Point mutations in a minibinder against Meiothermus CheW

Target, the chemotaxis protein CheW from Meiothermus: MTPAAFQSIWVLRLGEAFLGVEPKALKEVLEVDQLTPVPLVPRPLLGLFAYQGQVIPLFDLSQVLNATPARPGLAALVDAAGQPLAFWIDEVVGLIRILSETRPSETPVLSGLVEEEGRLIGLLDVGRLLTYLSQEVFPPTPLLRPSLQGQVERS

Starting design, a 64-residue minibinder: SSESKRFFVDALRAAFEVEIEPGESDDEFLRRFARNATPESLKKRLPGFSDEDIREVLERLRSQ

Here is the predicted structure of the unmutated complex.
Amino acid sequence: MTPAAFQSIWVLRLGEAFLGVEPKALKEVLEVDQLTPVPLVPRPLLGLFAYQGQVIPLFDLSQVLNATPARPGLAALVDAAGQPLAFWIDEVVGLIRILSETRPSETPVLSGLVEEEGRLIGLLDVGRLLTYLSQEVFPPTPLLRPSLQGQVERS
Amino acid sequence: SSESKRFFVDALRAAFEVEIEPGESDDEFLRRFARNATPESLKKRLPGFSDEDIREVLERLRSQ
């Protein structure tokens, strides 16, 4: 039995999925209208954009959430241990309190599931998200060769 | 954190098609990347970024 916990989360909608994000992890909700694609990197990475002098990667989380892809345009920006990460969302539903017990989830980027106000909400764990995206976007196969280094590195 | 730094390194490797050298740490890679980067090399791979965005990105890379 989990003790009663008073935690607030931002609830975001992505297709038919609802994500809960801790307020300290959700930095901004932004309109993003231009992405620079990275041709050699597959989904879930969709591209890069600039925000306040930072290069921010933007992802499609629909596959890992087993949900319909969000429409492009509105992105959530989260901070995962100092790494800004963005992903498409359809809307910001609101800030709610978690009063129910957290149930386990097999979804890699979620720490659990809660049911509040008639919604099943996946609790996004930004640390797990960073780990998952690192493994899915940059697999151990060699995508780049040393012979391509001459464009950036001259030392 | 070390995990977030590794992620950033991997993103740069992929976006700019450069590799970590044998035995090179993430910090050493970032310093080498920042040393070699120019407004032109950044703009080539980030064509959607404005010139001001490129300048700010380069300043951040070199301030580490």

The starting design meets the target in two main areas. The binder's first helix lies on a largely hydrophobic surface that includes target residues F59, Q83, L85, L130, L133 and F138. A binder loop and the fourth helix cover target T36 and the stretch from target L48 to V55. All structures and binding outcomes here are predictions from modelled complexes, with no measurements behind them. Each candidate is built on the best design so far and compared with it.

The first candidate carries G48→H, at a binder loop glycine whose backbone hydrogen-bonds to target T36. The modelled interaction gets much stronger, and the mutation is kept. The histidine rests against target Q34, L35 and T36, with hydrogen bonds to T36 and the L35 backbone. These added contacts probably outweigh the loss of one between binder A14 and target F138.

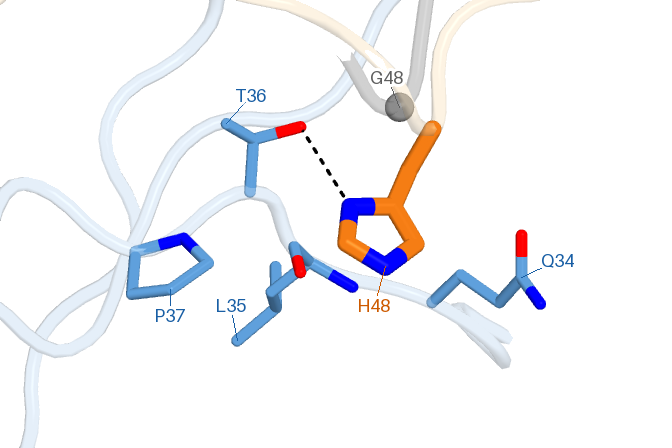
G48→H beside target Q34, L35 and T36, with the old residue in gray, the new one in orange and target residues in blue. The close-ups each come from a single predicted structure, whose polar contacts are dashed; only those that persist from model to model count as bonds in the text.

R60→Y replaces an arginine in the binder's fourth helix that lies against target Q54. The modelled interaction weakens, so arginine stays. Tyrosine still reaches Q54, but binder H48 loses its packing with target L35, and binder V57 parts from target G53. The rigid ring may shift the binder at its neighbours' expense.

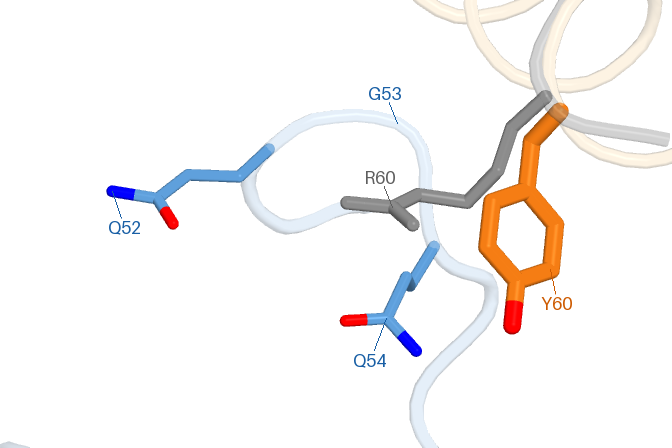
R60→Y with target Q52, G53 and Q54.

Binder E17, a loop residue touching target L40, is changed by E17→A. The result is a weaker modelled interaction, and the mutation is dropped. Alanine makes no lasting target contact, and binder H48 no longer packs against target T36. The length of glutamate seems to be what brings this loop within reach of L40.

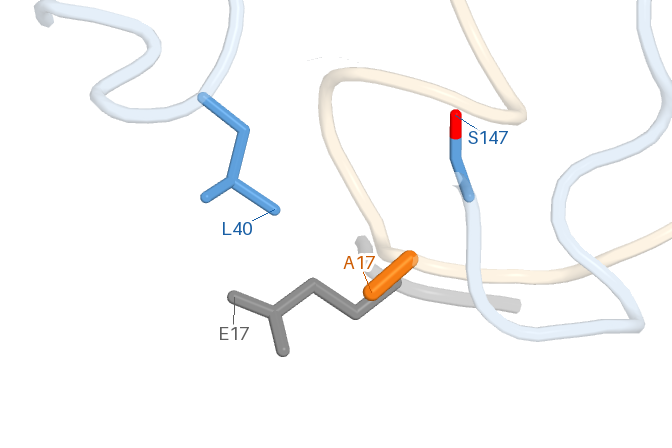
E17→A with target L40 and S147.

F7→Y adds a hydroxyl to a ring in the binder's first helix that sits among target F59, Q83, L85, L130, L133, S134 and F138. The modelled interaction becomes much weaker, and phenylalanine is retained. Tyrosine picks up target P57 but loses Q83, L85, L130 and L133, while binder E3 comes away from target L130 and T131. A polar hydroxyl is probably hard to accommodate in this mostly nonpolar pocket.

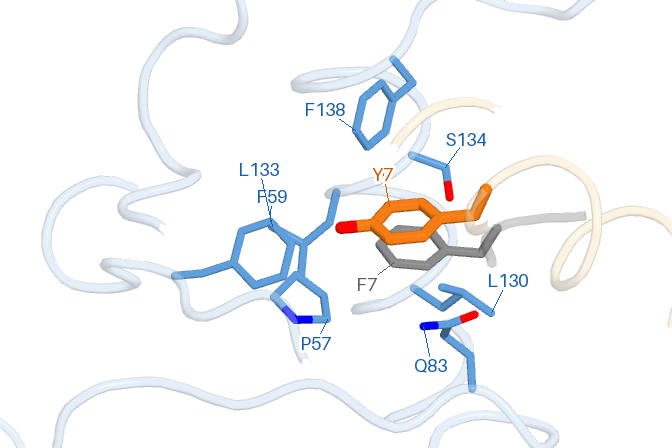
F7→Y with target P57, F59, Q83, L130, L133, S134 and F138.

In the same helix, S4→A removes the hydroxyl from a serine that touches target Q83 and hydrogen-bonds to the backbone of target A81. This strengthens the modelled interaction, and A4 joins H48 in the best design so far. Alanine keeps the Q83 contact and gives up the hydrogen bond, so the contacts do not explain the gain. A methyl group may simply cost less to bury here.

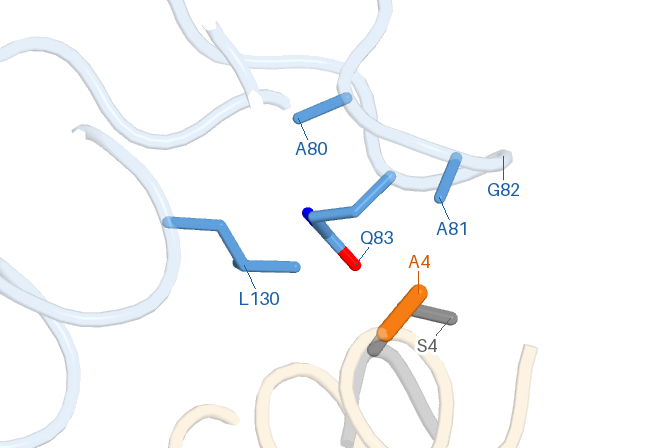
S4→A with target A81, G82, Q83 and L130.

F49→Y alters a binder loop phenylalanine that lies across target L48, F49, A50 and V55. The modelled interaction is far weaker, and the candidate is set aside. The binder cannot be placed reliably on the target, so the tyrosine's contacts are unknown. One possibility is that the patch offers the hydroxyl neither room nor a partner.

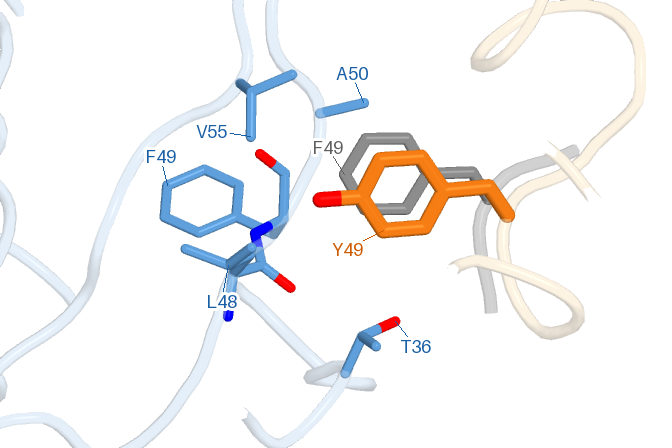
Binder F49→Y, laid onto the earlier design's pose, with target T36, L48, F49, A50 and V55.

H48→S shortens the binder histidine that touches target Q34 and L35 and hydrogen-bonds to T36 and the L35 backbone. The modelled interaction is essentially unchanged, and histidine remains. Serine hydrogen-bonds to target T36 through both its side chain and its backbone, and binder P47 gains contact with T36. These links appear to make up for the missing ring.

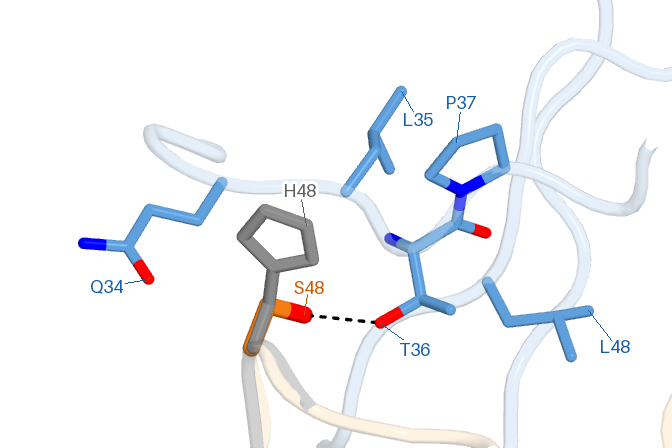
Binder H48→S with target Q34, L35, T36, P37 and L48.

H48→G restores the starting residue, removing the side chain that engages target Q34, L35 and T36. Here the modelled interaction gets weaker, and H48 is again retained. Glycine only grazes Q34 and T36. Taken with the serine result, this suggests that the position benefits from a side chain able to hydrogen-bond to the target loop, though glycine's flexibility could also count against it.

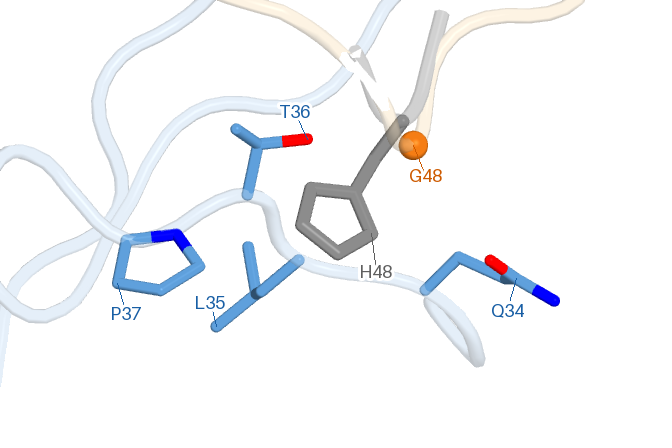
H48→G with target Q34, L35, T36 and P37.

D10→M puts a nonpolar chain in place of an aspartate in the binder's first helix that rests on target F138. Little changes in the strength of the modelled interaction, and the mutation is not adopted. Methionine also rests on F138, while binder A14 and P47 gain contact with target F138 and T36, respectively. Extra contacts need not bring a predicted gain.

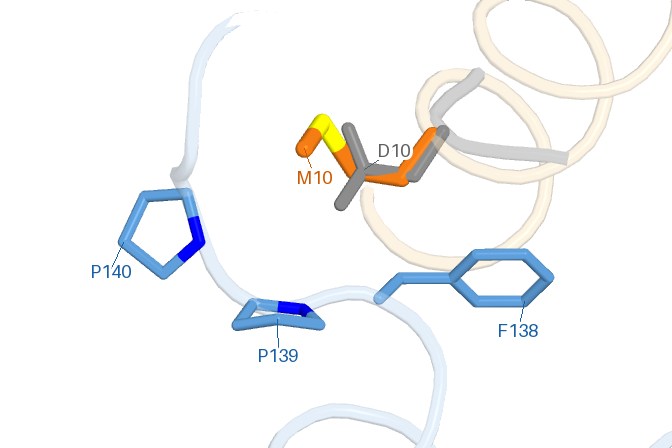
D10→M with target F138, P139 and P140.

E19→Q neutralizes a binder loop residue that has no persistent contact with the target. The modelled interaction holds level, and glutamate stays. Glutamine likewise finds no steady partner, which probably explains why the charge matters little.

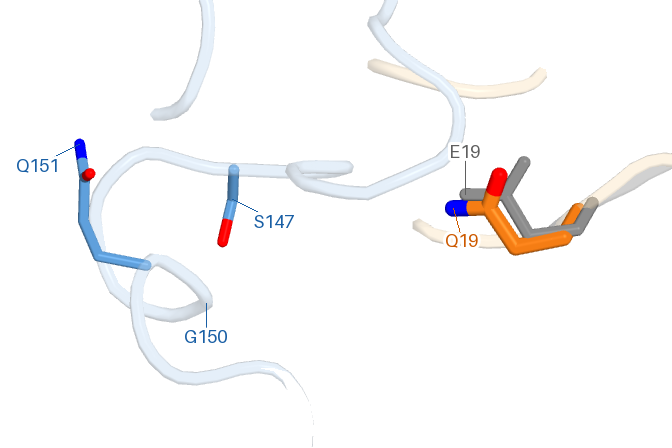
E19→Q with target S147, G150 and Q151.

Binder R60 now both touches and hydrogen-bonds to target Q54, and R60→T swaps it for a short polar residue. The modelled interaction is about as strong as before, so the design keeps arginine. Threonine hydrogen-bonds to the backbone of target G53 instead, apparently an even trade.

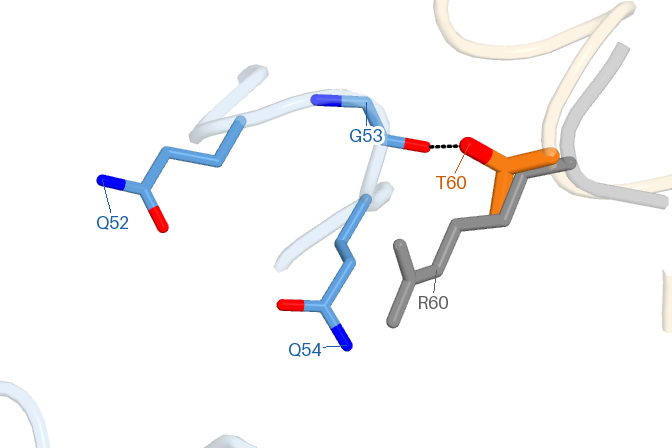
R60→T with target Q52, G53 and Q54.

D10→A trims the binder aspartate next to target F138 down to a methyl group. It makes no clear difference to the modelled interaction and is not carried forward. Alanine still touches F138, and binder F7 adds a contact with target P57. With aspartate, methionine and alanine faring alike, position 10 seems to depend little on size or charge.

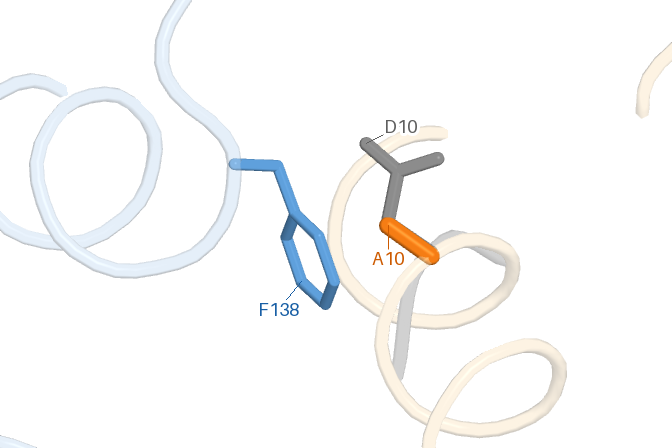
D10→A with target F138.

A4→L enlarges the binder alanine that sits against target Q83. The modelled interaction weakens sharply, and alanine stays. Leucine reaches target A81, Q83 and L130, but binder E3 loses its packing with target L130 and T131, and binder F7 loses target L85. The larger side chain probably wedges the helix away from the surface.

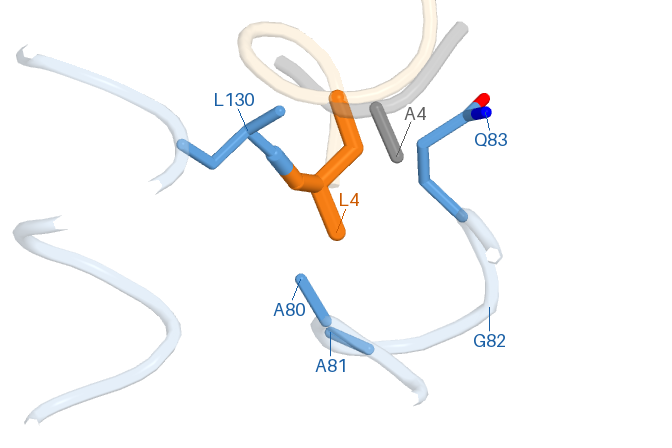
A4→L with target A81, G82, Q83 and L130.

R60→Y is now made in the design carrying A4, where the arginine lies against target Q54 and hydrogen-bonds to it. Once more the modelled interaction gets weaker, and the mutation is discarded. Tyrosine touches target G53 and Q54 and keeps a hydrogen bond to Q54, so these contacts do not account for the loss. A bulky ring may fit this turn of the target poorly.

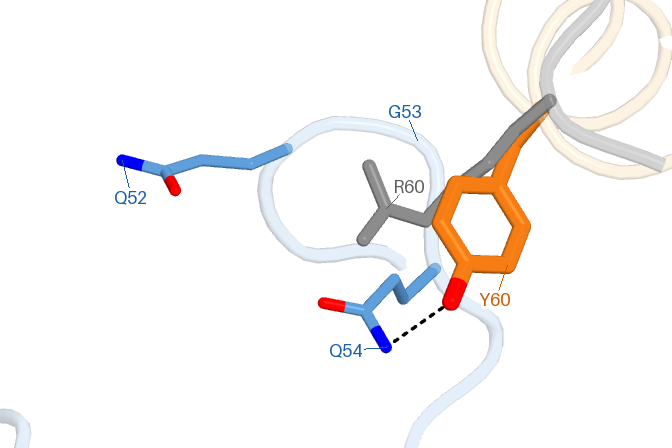
R60→Y with target Q52, G53 and Q54.

A11→L extends an alanine in the binder's first helix that touches target F138. The modelled interaction gets stronger, and L11 enters the best design so far alongside A4 and H48. Leucine keeps F138 and also reaches target L48 and P57. It likely fills hydrophobic space that alanine leaves empty.

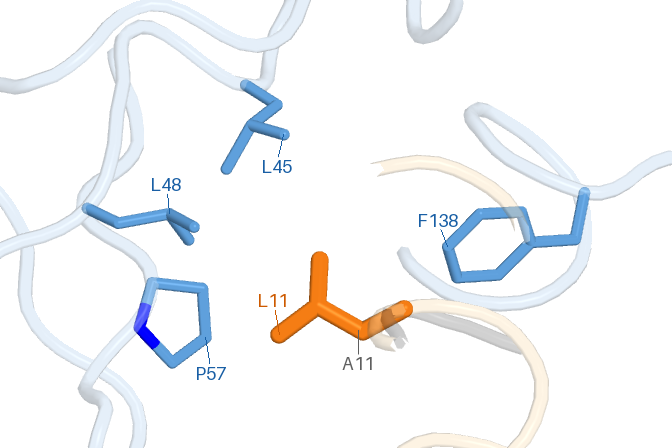
A11→L with target L45, L48, P57 and F138.

L46→Y changes a binder loop leucine that only brushes target T36, L48 and V55. A much weaker modelled interaction follows, and leucine is retained. Tyrosine settles against target T36 and L48, but binder H48 loses its hydrogen bond and packing with target L35, and binder F49 loses target L48. The ring appears to crowd out more useful contacts in its own loop.

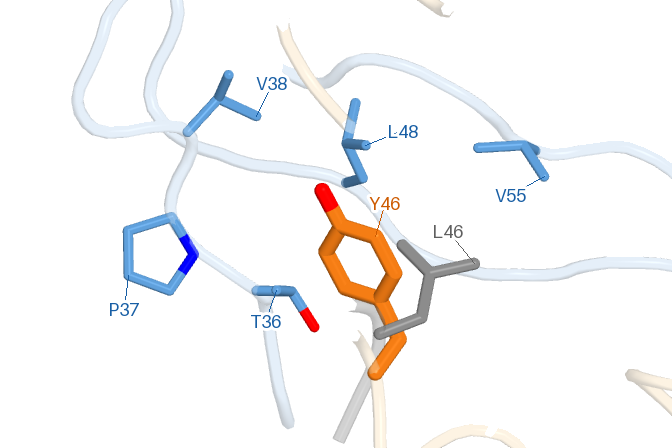
L46→Y with target T36, P37, V38, L48 and V55.

F7→Y is repeated with L11 present, where binder F7 contacts target Q83, L85, L130, L133, S134 and F138. The modelled interaction weakens, so F7 stays. Tyrosine gains target P57 and F59 but leaves L85, L133 and S134. Binder F8 comes to touch target Q83, while binder S1 loses its backbone hydrogen bond with target A81. Again the hydroxyl seems to draw the ring away from the nonpolar L85 and L133.

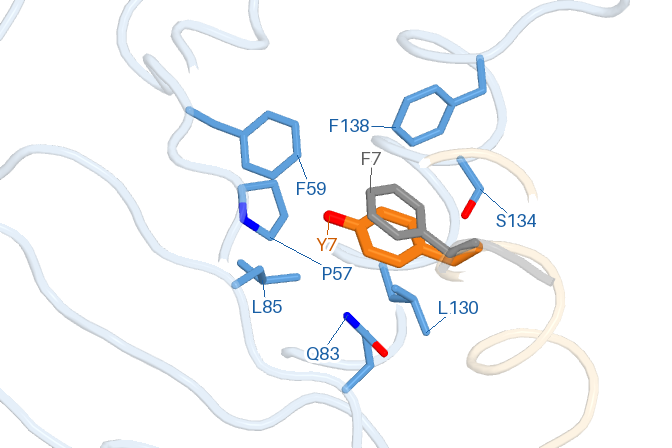
F7→Y with target P57, F59, Q83, L85, L130, S134 and F138.

E56→D shortens a glutamate in the binder's fourth helix that skims target Q52 and G53. The modelled interaction stays much the same, and the mutation is not kept. Aspartate has only a marginal contact with G53, suggesting that this position contributes little with either residue.

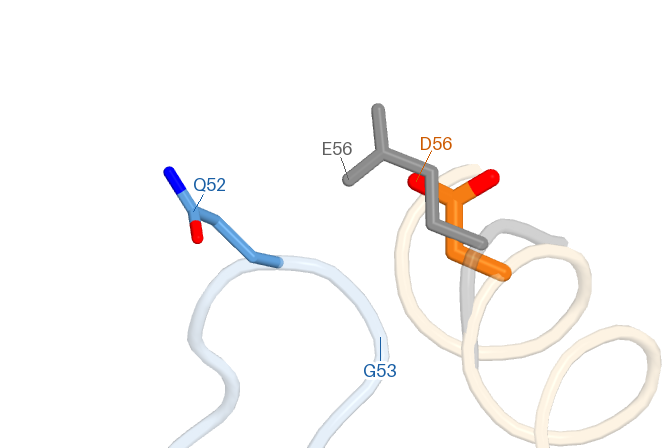
E56→D with target Q52 and G53.

R60→Q removes the charge from the binder arginine, which in this design touches target G53 and Q54. The modelled interaction is of similar strength, and arginine remains. Glutamine retains only the G53 contact. As with threonine, the positive charge appears dispensable.

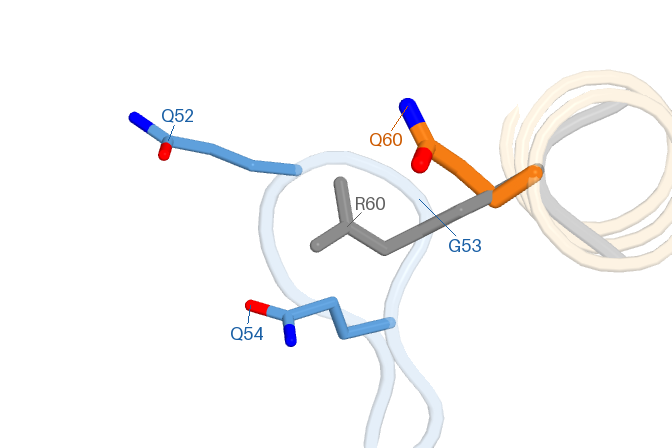
R60→Q with target Q52, G53 and Q54.

The best design overall combines S4→A, A11→L and G48→H. Its modelled interaction is much stronger than that of the starting design, and its interface is predicted with confidence.

Final sequence: SSEAKRFFVDLLRAAFEVEIEPGESDDEFLRRFARNATPESLKKRLPHFSDEDIREVLERLRSQ

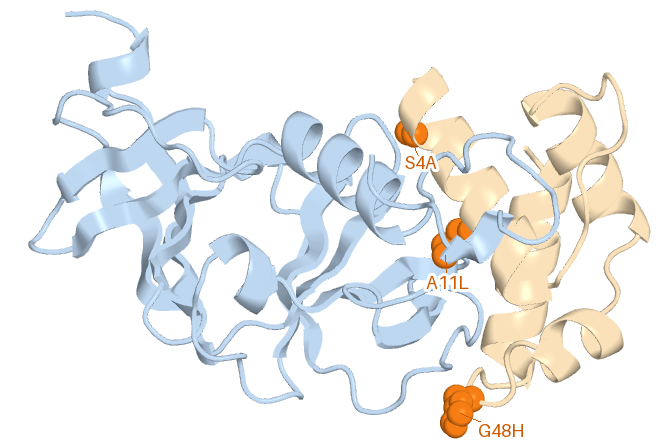
The final complex, with the target in pale blue, the binder in pale orange and the changed side chains A4, L11 and H48 as orange spheres.

Against this target, the predictions favor a hydrophobic interface built on binder F7, L11 and F49. Phenylalanine at 7 suits the pocket around target L85, L130 and L133, and leucine at 11 spans target L48, P57 and F138. Phenylalanine at 49 covers target L48 to A50 and V55. Around these, the models prefer a small alanine at binder position 4, a hydrogen-bonding histidine or serine at 48 facing target T36, and glutamate over alanine at 17 beside target L40.

Binder positions 10, 19 and 56 tolerate the mutations tried, and position 60 accepts arginine, threonine or glutamine. The predictions disfavor glycine at binder position 48, leucine at 4, and tyrosine at 7, 46, 49 or 60. Added bulk is expected to help where it reaches unused target surface, and to hurt where it displaces important contacts made by its neighbours.